Q: What is the target, and where does the binder sit on it?

A: It is a bacterial HEPN domain-containing protein. The site is a mostly helical surface with adjoining loops, mixing hydrophobic, polar and positively charged side chains.

Q: The target sequence is: MDELVDYRLDSAKEKLESAKILLDNEHYKDSIGRSYYAIFSAVRAVLAKDAVDFAKHAGVISYFQREYIKTGIFDKKYSTYLQEAFQIRNNCDYNDFYIVAKADAEEQYARAVEYYDAVKMYLTQGK

The starting design, a helical minibinder of 64 residues, is: SPQRELELELLRFLFGMLVMLGGASPELEAQFESVMNAGEKATKAEVDALFDRIQKAINEVDDD

The two are predicted to dock like this:
Amino acid sequence: MDELVDYRLDSAKEKLESAKILLDNEHYKDSIGRSYYAIFSAVRAVLAKDAVDFAKHAGVISYFQREYIKTGIFDKKYSTYLQEAFQIRNNCDYNDFYIVAKADAEEQYARAVEYYDAVKMYLTQGK
Amino acid sequence: SPQRELELELLRFLFGMLVMLGGASPELEAQFESVMNAGEKATKAEVDALFDRIQKAINEVDDD
């Protein structure tokens, strides 16, 4: 496995661990942010396999949606997960009055774990 | 069709991001609306062209 791919997978795993700690300590907005960045890091690990990168989150997201979701390589639910994680994270970052329930943070963490597992399986198939 | 529904969903999300970034021209918005309104009747070429245009516009917008 490519060294950059491994690094980004490890980064995603670290962000999941942080998201869990924050969730368990009732820091729900911060946990949601870490869950989003775990998904984002996992997506960037996929892009590293293609030797592709973008300066903007939107560029990374656009490439993944078109090359991996539209093509059926990843199930369309991972498009929904990424889309909703992006929207919730933006609301948390840019709306001082945005309210986040425990259930929202739990759902985003569970989705991020599922996302990470799917990406890791994809990147390690054919070993 | 499930594939066309997926394509329209992806285009809606990507165009929404582009609007948020301030990169949507009136011309591109008109093209987006045309494809959304056509739905199943849009050709593969029209759908692919819209994907190309949105992706290019996202990559050209100044970052925050």

What kind of evidence is there on its variants?

A: All the structures and outcomes here are computed predictions, and none comes from a binding measurement. Each variant is compared with the parent sequence, meaning the best design up to that point.

Q: In the binder's third helix, Ile58 rests on target Ala58, while Asn59 touches target Phe54 and has a backbone hydrogen bond with target Lys56. What comes of isoleucine 58 to phenylalanine with asparagine 59 to isoleucine?

A: The variant scores below the parent sequence. Phe58 reaches target Ala58 and Ser62, but Ile59 loses the asparagine's contacts and only grazes Lys56. Either added bulk or the lost hydrogen bond could be responsible.

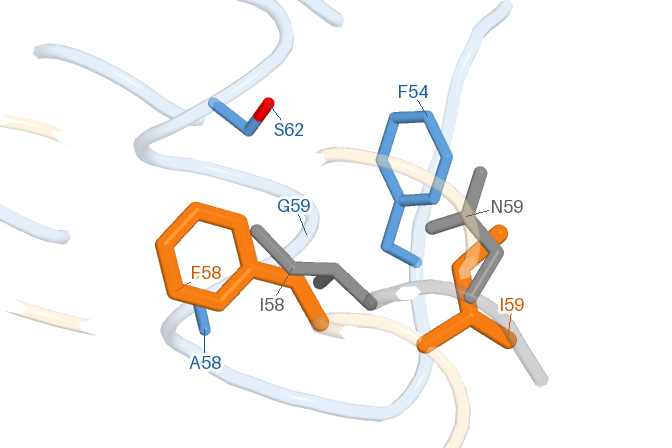
Isoleucine 58 to phenylalanine and asparagine 59 to isoleucine, with old side chains gray, new ones orange, and target Phe54, Ala58, Gly59 and Ser62 blue. Only one of the repeated predictions is pictured each time, with dashes for its possible hydrogen bonds; only those that persist from model to model count as bonds in the text.

Q: What about glutamate 7 to leucine with phenylalanine 13 to serine, in the first helix? Glu7 brushes target Lys70, and Phe13 lies against target Ile61, Gln65, Gln83 and Phe86.

A: Predicted binding is sharply reduced, and the binder can no longer be placed reliably. Removing a ring from a partly hydrophobic patch is a plausible cause, though this variant cannot separate the changes.

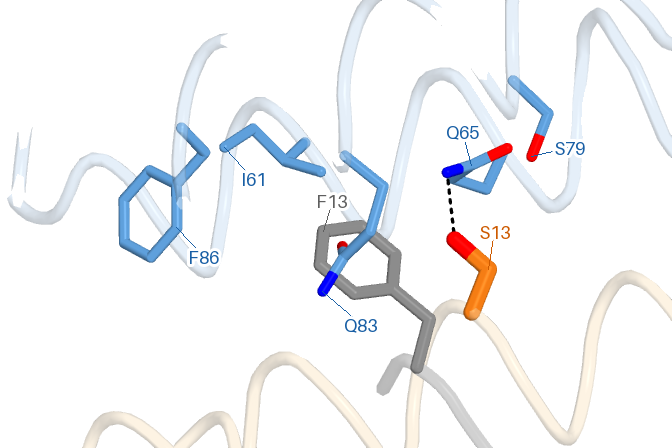
Phenylalanine 13 to serine, beside target Ile61, Gln65, Gln83 and Phe86.

Q: On the same helix, Leu6 touches target Ile69 and Lys76, and Leu10 touches target Gln65, Ile69 and Lys70. How does leucine 6 to valine with leucine 10 to serine fare?

A: It comes out behind in the prediction. Val6 meets target Lys70, and Ser10 hydrogen-bonds to target Gln65. Neither reaches Ile69, which suggests that leaving this hydrophobic residue uncovered has a cost.

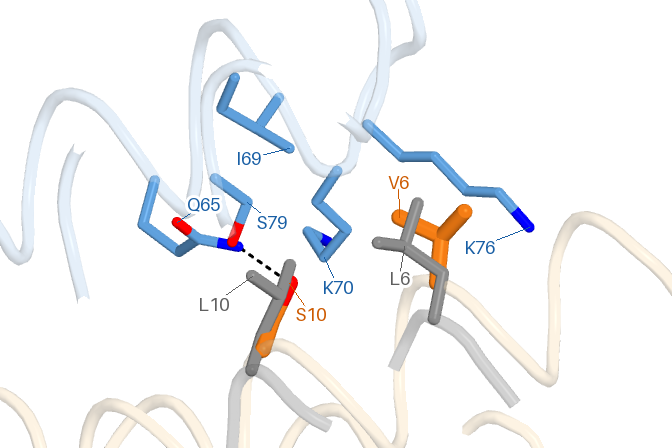
Leucine 6 to valine and leucine 10 to serine, near target Gln65, Ile69, Lys70 and Lys76.

Q: And leucine 10 to isoleucine alone, starting from those same contacts?

A: That is expected to be a stronger binder, and it becomes the parent sequence. Ile10 still touches target Gln65, Ile69 and Lys70, so the contacts don't explain the gain. A side chain that branches nearer the backbone may fit better.

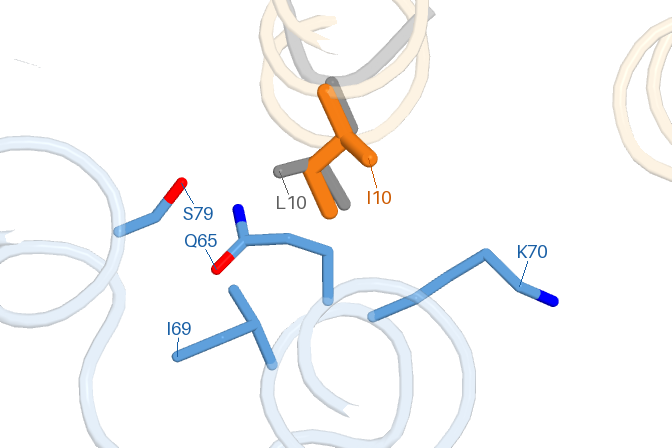
Leucine 10 to isoleucine, with target Gln65, Ile69 and Lys70.

Q: Asp63, in the binder's tail, only skims target Lys56. What does aspartate 63 to asparagine do?

A: It is predicted to be neutral and is not kept. Asn63 has no lasting contact with the target, and the charge here seems to matter little.

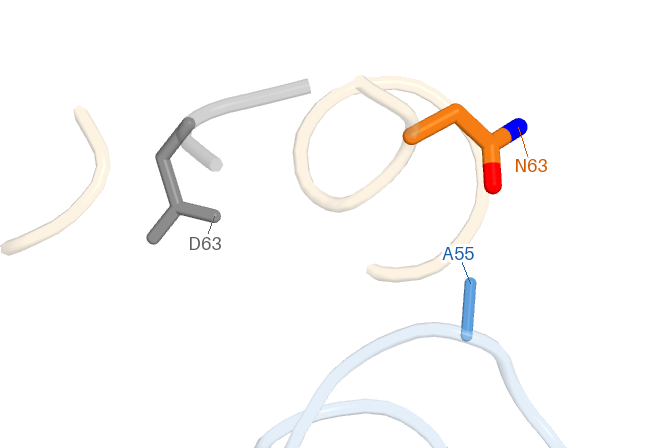
Aspartate 63 to asparagine near target Ala55, with the old binder laid onto the new pose.

Q: Phe51, in the binder's third helix, lies against target Arg66 and Lys70, and Asp62 in the tail touches target Lys56. What about phenylalanine 51 to valine with aspartate 62 to tyrosine?

A: The pair scores far below the parent sequence, with no dependable bound arrangement. Valine may be too short to replace the ring, or losing an acid beside a lysine may hurt.

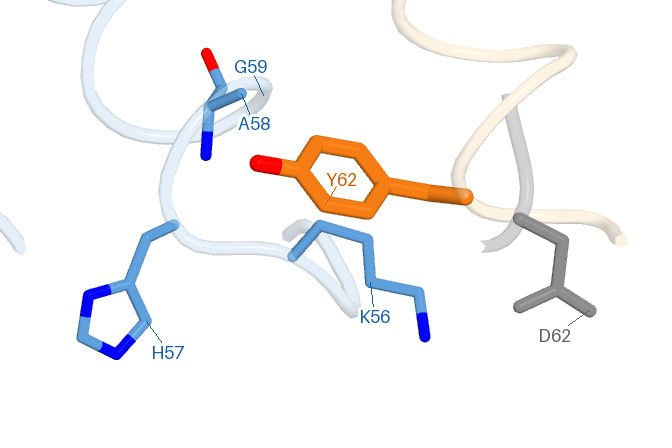
Aspartate 62 to tyrosine near target Lys56, His57, Ala58 and Gly59, with the variant laid onto the earlier design's pose.

Q: What happens with leucine 6 to tryptophan, where the leucine sits on target Ile69 and Lys76?

A: A much weaker binder is expected. Trp6 keeps both partners. Elsewhere, binder Asp48 gains a salt bridge to target Lys70 and binder Gln55 a hydrogen bond to target Ser62, while binder Phe13 loses target Leu82. The large ring may shift how the whole binder sits.

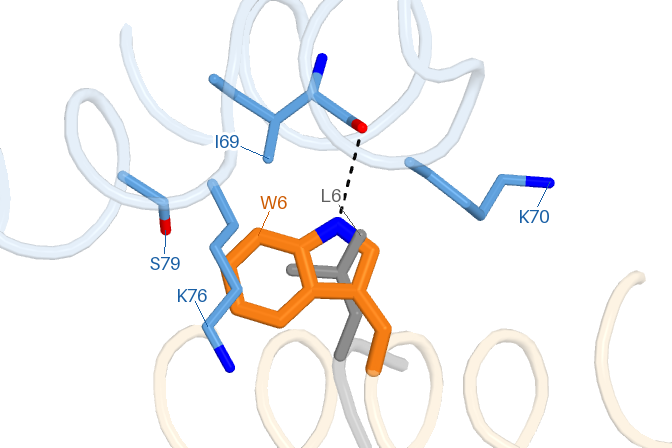
Leucine 6 to tryptophan, beside target Ile69, Lys70 and Lys76.

Q: Leu21, in the binder's first helix, hardly reaches target Ala58. How about leucine 21 to tyrosine?

A: Predicted binding is essentially unchanged, so leucine stays. Tyr21 settles against Ala58, and binder Gln55 moves its hydrogen bond from target Arg66 to target Ser62. The extra contact apparently adds little.

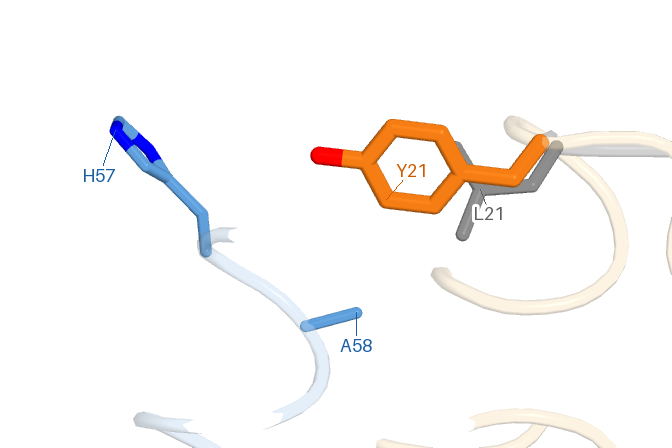
Leucine 21 to tyrosine, with target His57 and Ala58.

Q: Binder Phe51 covers target Arg66 and Lys70, and binder Gln55 hydrogen-bonds to that arginine. What follows from phenylalanine 51 to aspartate with glutamine 55 to isoleucine?

A: The variant comes out far behind in the prediction. Asp51 forms a salt bridge with Lys70 and Ile55 touches Arg66, but binder Ile10 and Leu14 both lose target Gln65. A charge pair seems a poor exchange for the ring and the amide together.

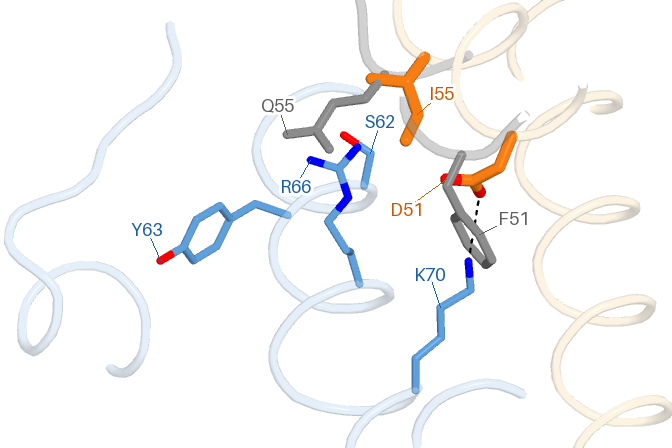
Phenylalanine 51 to aspartate and glutamine 55 to isoleucine, near target Ser62, Tyr63, Arg66 and Lys70.

Q: And methionine 20 to valine, where the first helix meets target Phe86?

A: It scores about level with the parent sequence, which stays. Val20 leaves Phe86 and just brushes target Asn90, so the methionine's contact appears dispensable.

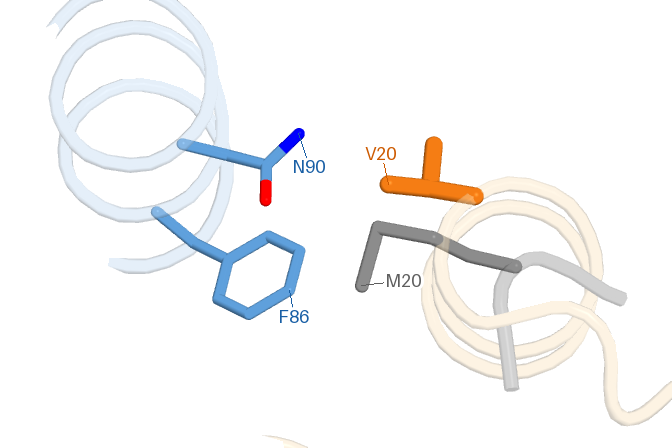
Methionine 20 to valine, with target Phe86 and Asn90.

Q: What about phenylalanine 51 to tyrosine, adding a hydroxyl to the ring on target Arg66 and Lys70?

A: The change is predicted to be deleterious. Tyr51 keeps both contacts, while binder Gln55 loses its hydrogen bond to Arg66. The Tyr21 variant traded that bond away without harm, so the cost may lie in accommodating the hydroxyl.

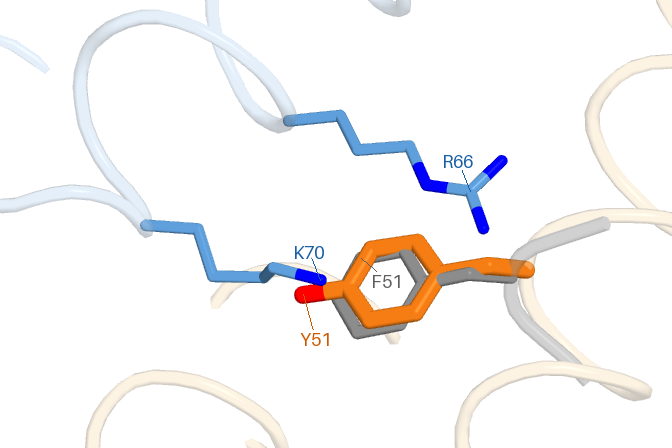
Phenylalanine 51 to tyrosine, beside target Arg66 and Lys70.

Q: How does phenylalanine 13 to serine do alone? In this parent sequence the ring touches target Ile61, Gln65, Leu82 and Gln83.

A: Predicted binding is reduced. Ser13 makes only a hydrogen bond to Gln65. Binder Met20 and Leu21 pick up target Gln87 and Phe86 respectively, and binder Gln55 switches from target Arg66 to Ser62, but none of this seems to replace the ring's packing.

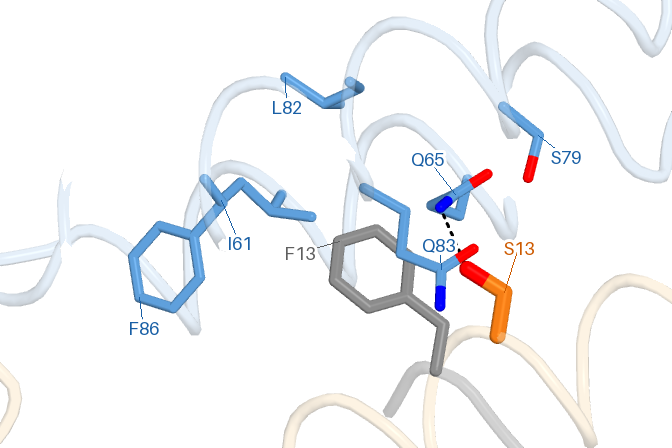
Phenylalanine 13 to serine, among target Ile61, Gln65, Leu82, Gln83 and Phe86.

Q: What of glutamine 55 to tyrosine, replacing the amide that bonds to target Arg66?

A: It scores far below the parent sequence. Tyr55 lies against target Ser62 without that bond, and binder Phe51 also loses Arg66. The rigid ring probably disturbs its neighbor's packing.

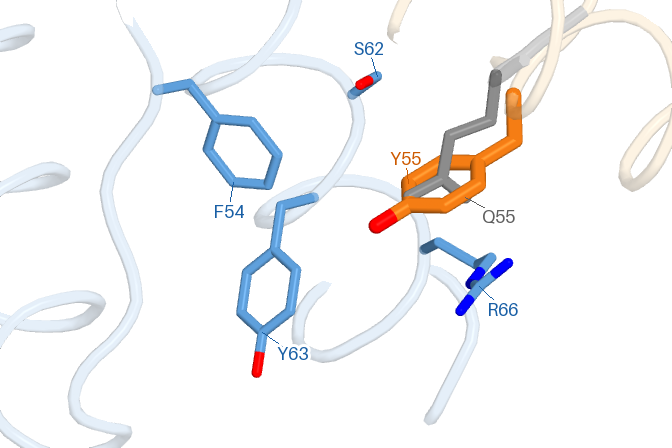
Glutamine 55 to tyrosine, with target Phe54, Ser62, Tyr63 and Arg66.

Q: Asp64, at the binder's tip, has only a glancing contact with target Lys56. What does aspartate 64 to glutamate do?

A: The prediction hardly moves, and the change is not kept. Glu64 finds no stable partner on the target, as might be expected of a loose chain end.

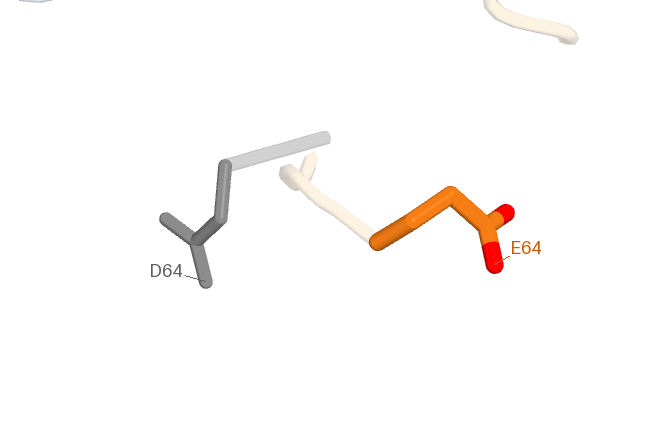
Aspartate 64 to glutamate, with the old binder laid onto the new pose and no target residue close enough to draw.

Q: And glutamine 55 to tryptophan, again starting from the hydrogen bond to target Arg66?

A: This is expected to be a weaker binder. Trp55 spreads over target Phe54, Ser62 and Tyr63 but makes no hydrogen bond to them. Together with the tyrosine result, that suggests a slim, flexible polar side chain suits this spot.

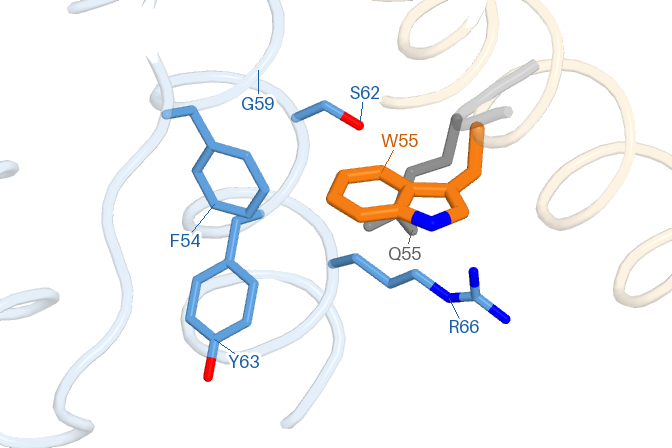
Glutamine 55 to tryptophan, near target Phe54, Ser62, Tyr63 and Arg66.

Q: What about phenylalanine 51 to glutamine with aspartate 63 to glutamine? The ring rests on target Arg66 and Lys70, and the aspartate grazes target Lys56.

A: The pair is predicted to be strongly deleterious, and no reliable placement emerges. Since position 63 tolerates asparagine, suspicion falls on losing Phe51, though that change is not isolated here.

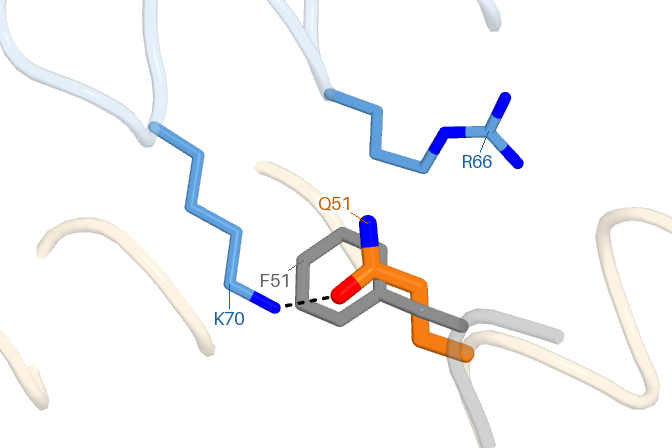
Phenylalanine 51 to glutamine, beside target Arg66 and Lys70.

Q: Glu29, in the binder's second helix, has no regular target contact, and binder Ile58 touches target Ala58. How does glutamate 29 to arginine with isoleucine 58 to alanine fare?

A: It comes out far ahead in the prediction, and both changes enter the parent sequence. Arg29 has no regular contact either. Binder Ala58 still touches target Ala58 and adds a hydrogen bond between its backbone and that of target Gly59. Binder Leu14, Leu21 and Gln55 gain target Ile61, Phe86 and Phe54 respectively, while Gln55 gives up its bond to target Arg66. The smaller side chain plausibly lets the binder sit closer, but Arg29 may also contribute.

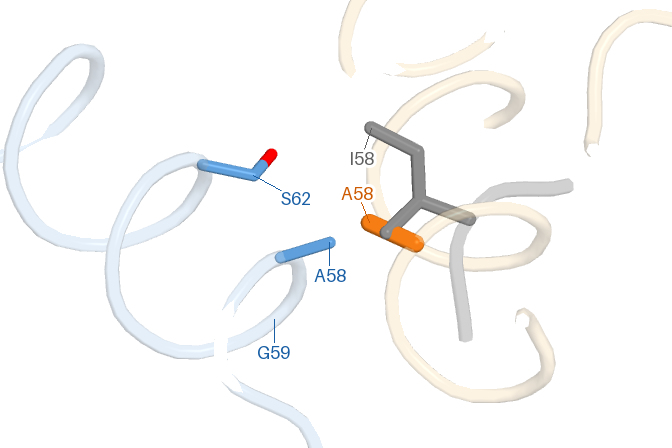
Isoleucine 58 to alanine, with target Ala58, Gly59 and Ser62.

Q: Met17, in the binder's first helix, lies among target Ala58, Ile61 and Phe86. What happens with methionine 17 to phenylalanine?

A: It scores below the new parent sequence. Phe17 keeps those partners, but binder Phe13, Met20 and Leu21 lose target Leu82, Asn90 and Phe86 respectively. A stiff ring may prop the helix away where methionine can bend to fit.

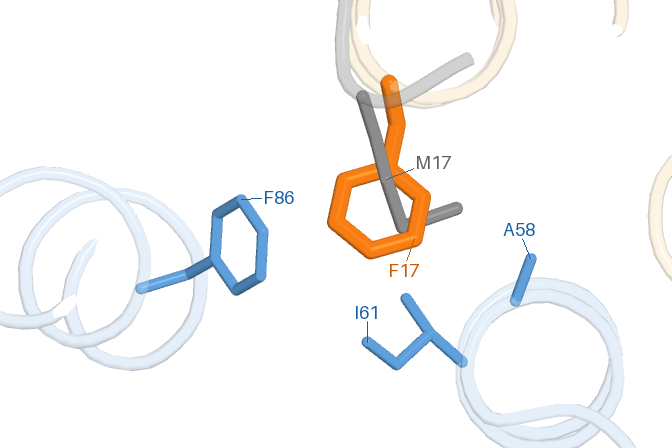
Methionine 17 to phenylalanine, among target Ala58, Ile61 and Phe86.

Q: And isoleucine 10 to threonine, where the isoleucine touches target Gln65, Ile69 and Lys70?

A: Predicted binding is about the same, and isoleucine stays. Thr10 retains only Gln65. Threonine shares isoleucine's branching near the backbone, so shape may count for more here than hydrophobic contact.

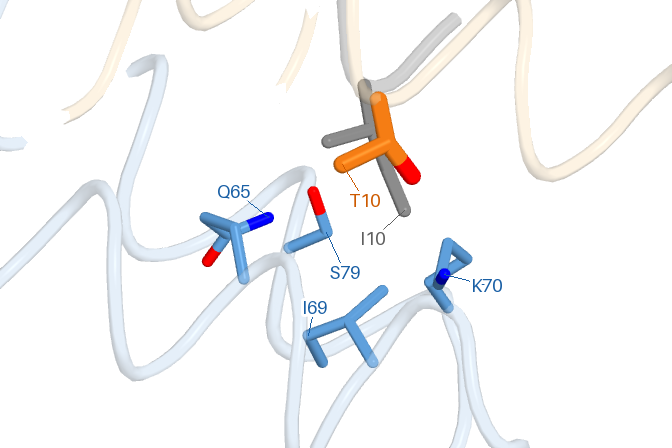
Isoleucine 10 to threonine, near target Gln65, Ile69 and Lys70.

Q: Which design is best overall?

A: The one combining leucine 10 to isoleucine, glutamate 29 to arginine and isoleucine 58 to alanine. It is expected to be a much stronger binder than the start, and its interface is predicted with confidence.

Its sequence is: SPQRELELEILRFLFGMLVMLGGASPELRAQFESVMNAGEKATKAEVDALFDRIQKAANEVDDD

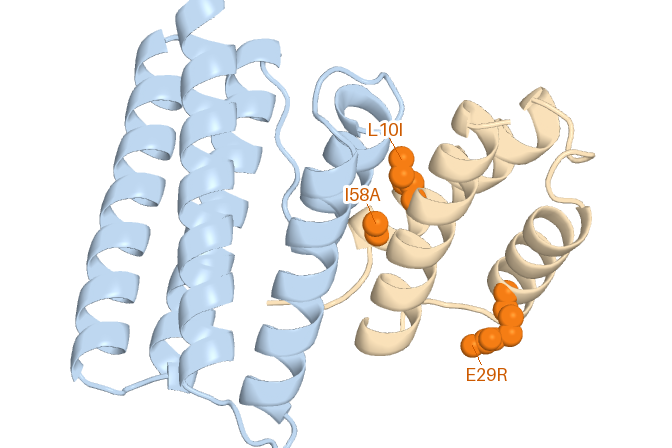
The whole final complex, with the target pale blue, the binder pale orange and the side chains that differ from the start as orange spheres.

Q: What does this target want from a binder?

A: The predictions favor an interface carried by the first and third helices. On the first, they favor leucine at 6 against target Ile69, a side chain branched near the backbone at 10, phenylalanine at 13 against target Ile61 and Leu82, and flexible methionine at 17 beside target Phe86.

On the third, they favor phenylalanine at 51 across target Arg66 and Lys70, with binder Asp52, never varied, forming a salt bridge to the arginine. Glutamine suits 55, where it ends up hydrogen-bonding to target Ser62 and the backbone of target Gly59 and Tyr63. Alanine appears to suit 58, close to the target's backbone, though it is seen only alongside binder Arg29.

The single changes at binder positions 20, 21, 63 and 64 make little predicted difference. The predictions argue against bulky rings at 6, 17 and 55, shrinking 6 and 10 together, and giving up either Phe13 or Phe51, even in return for a new hydrogen bond or salt bridge.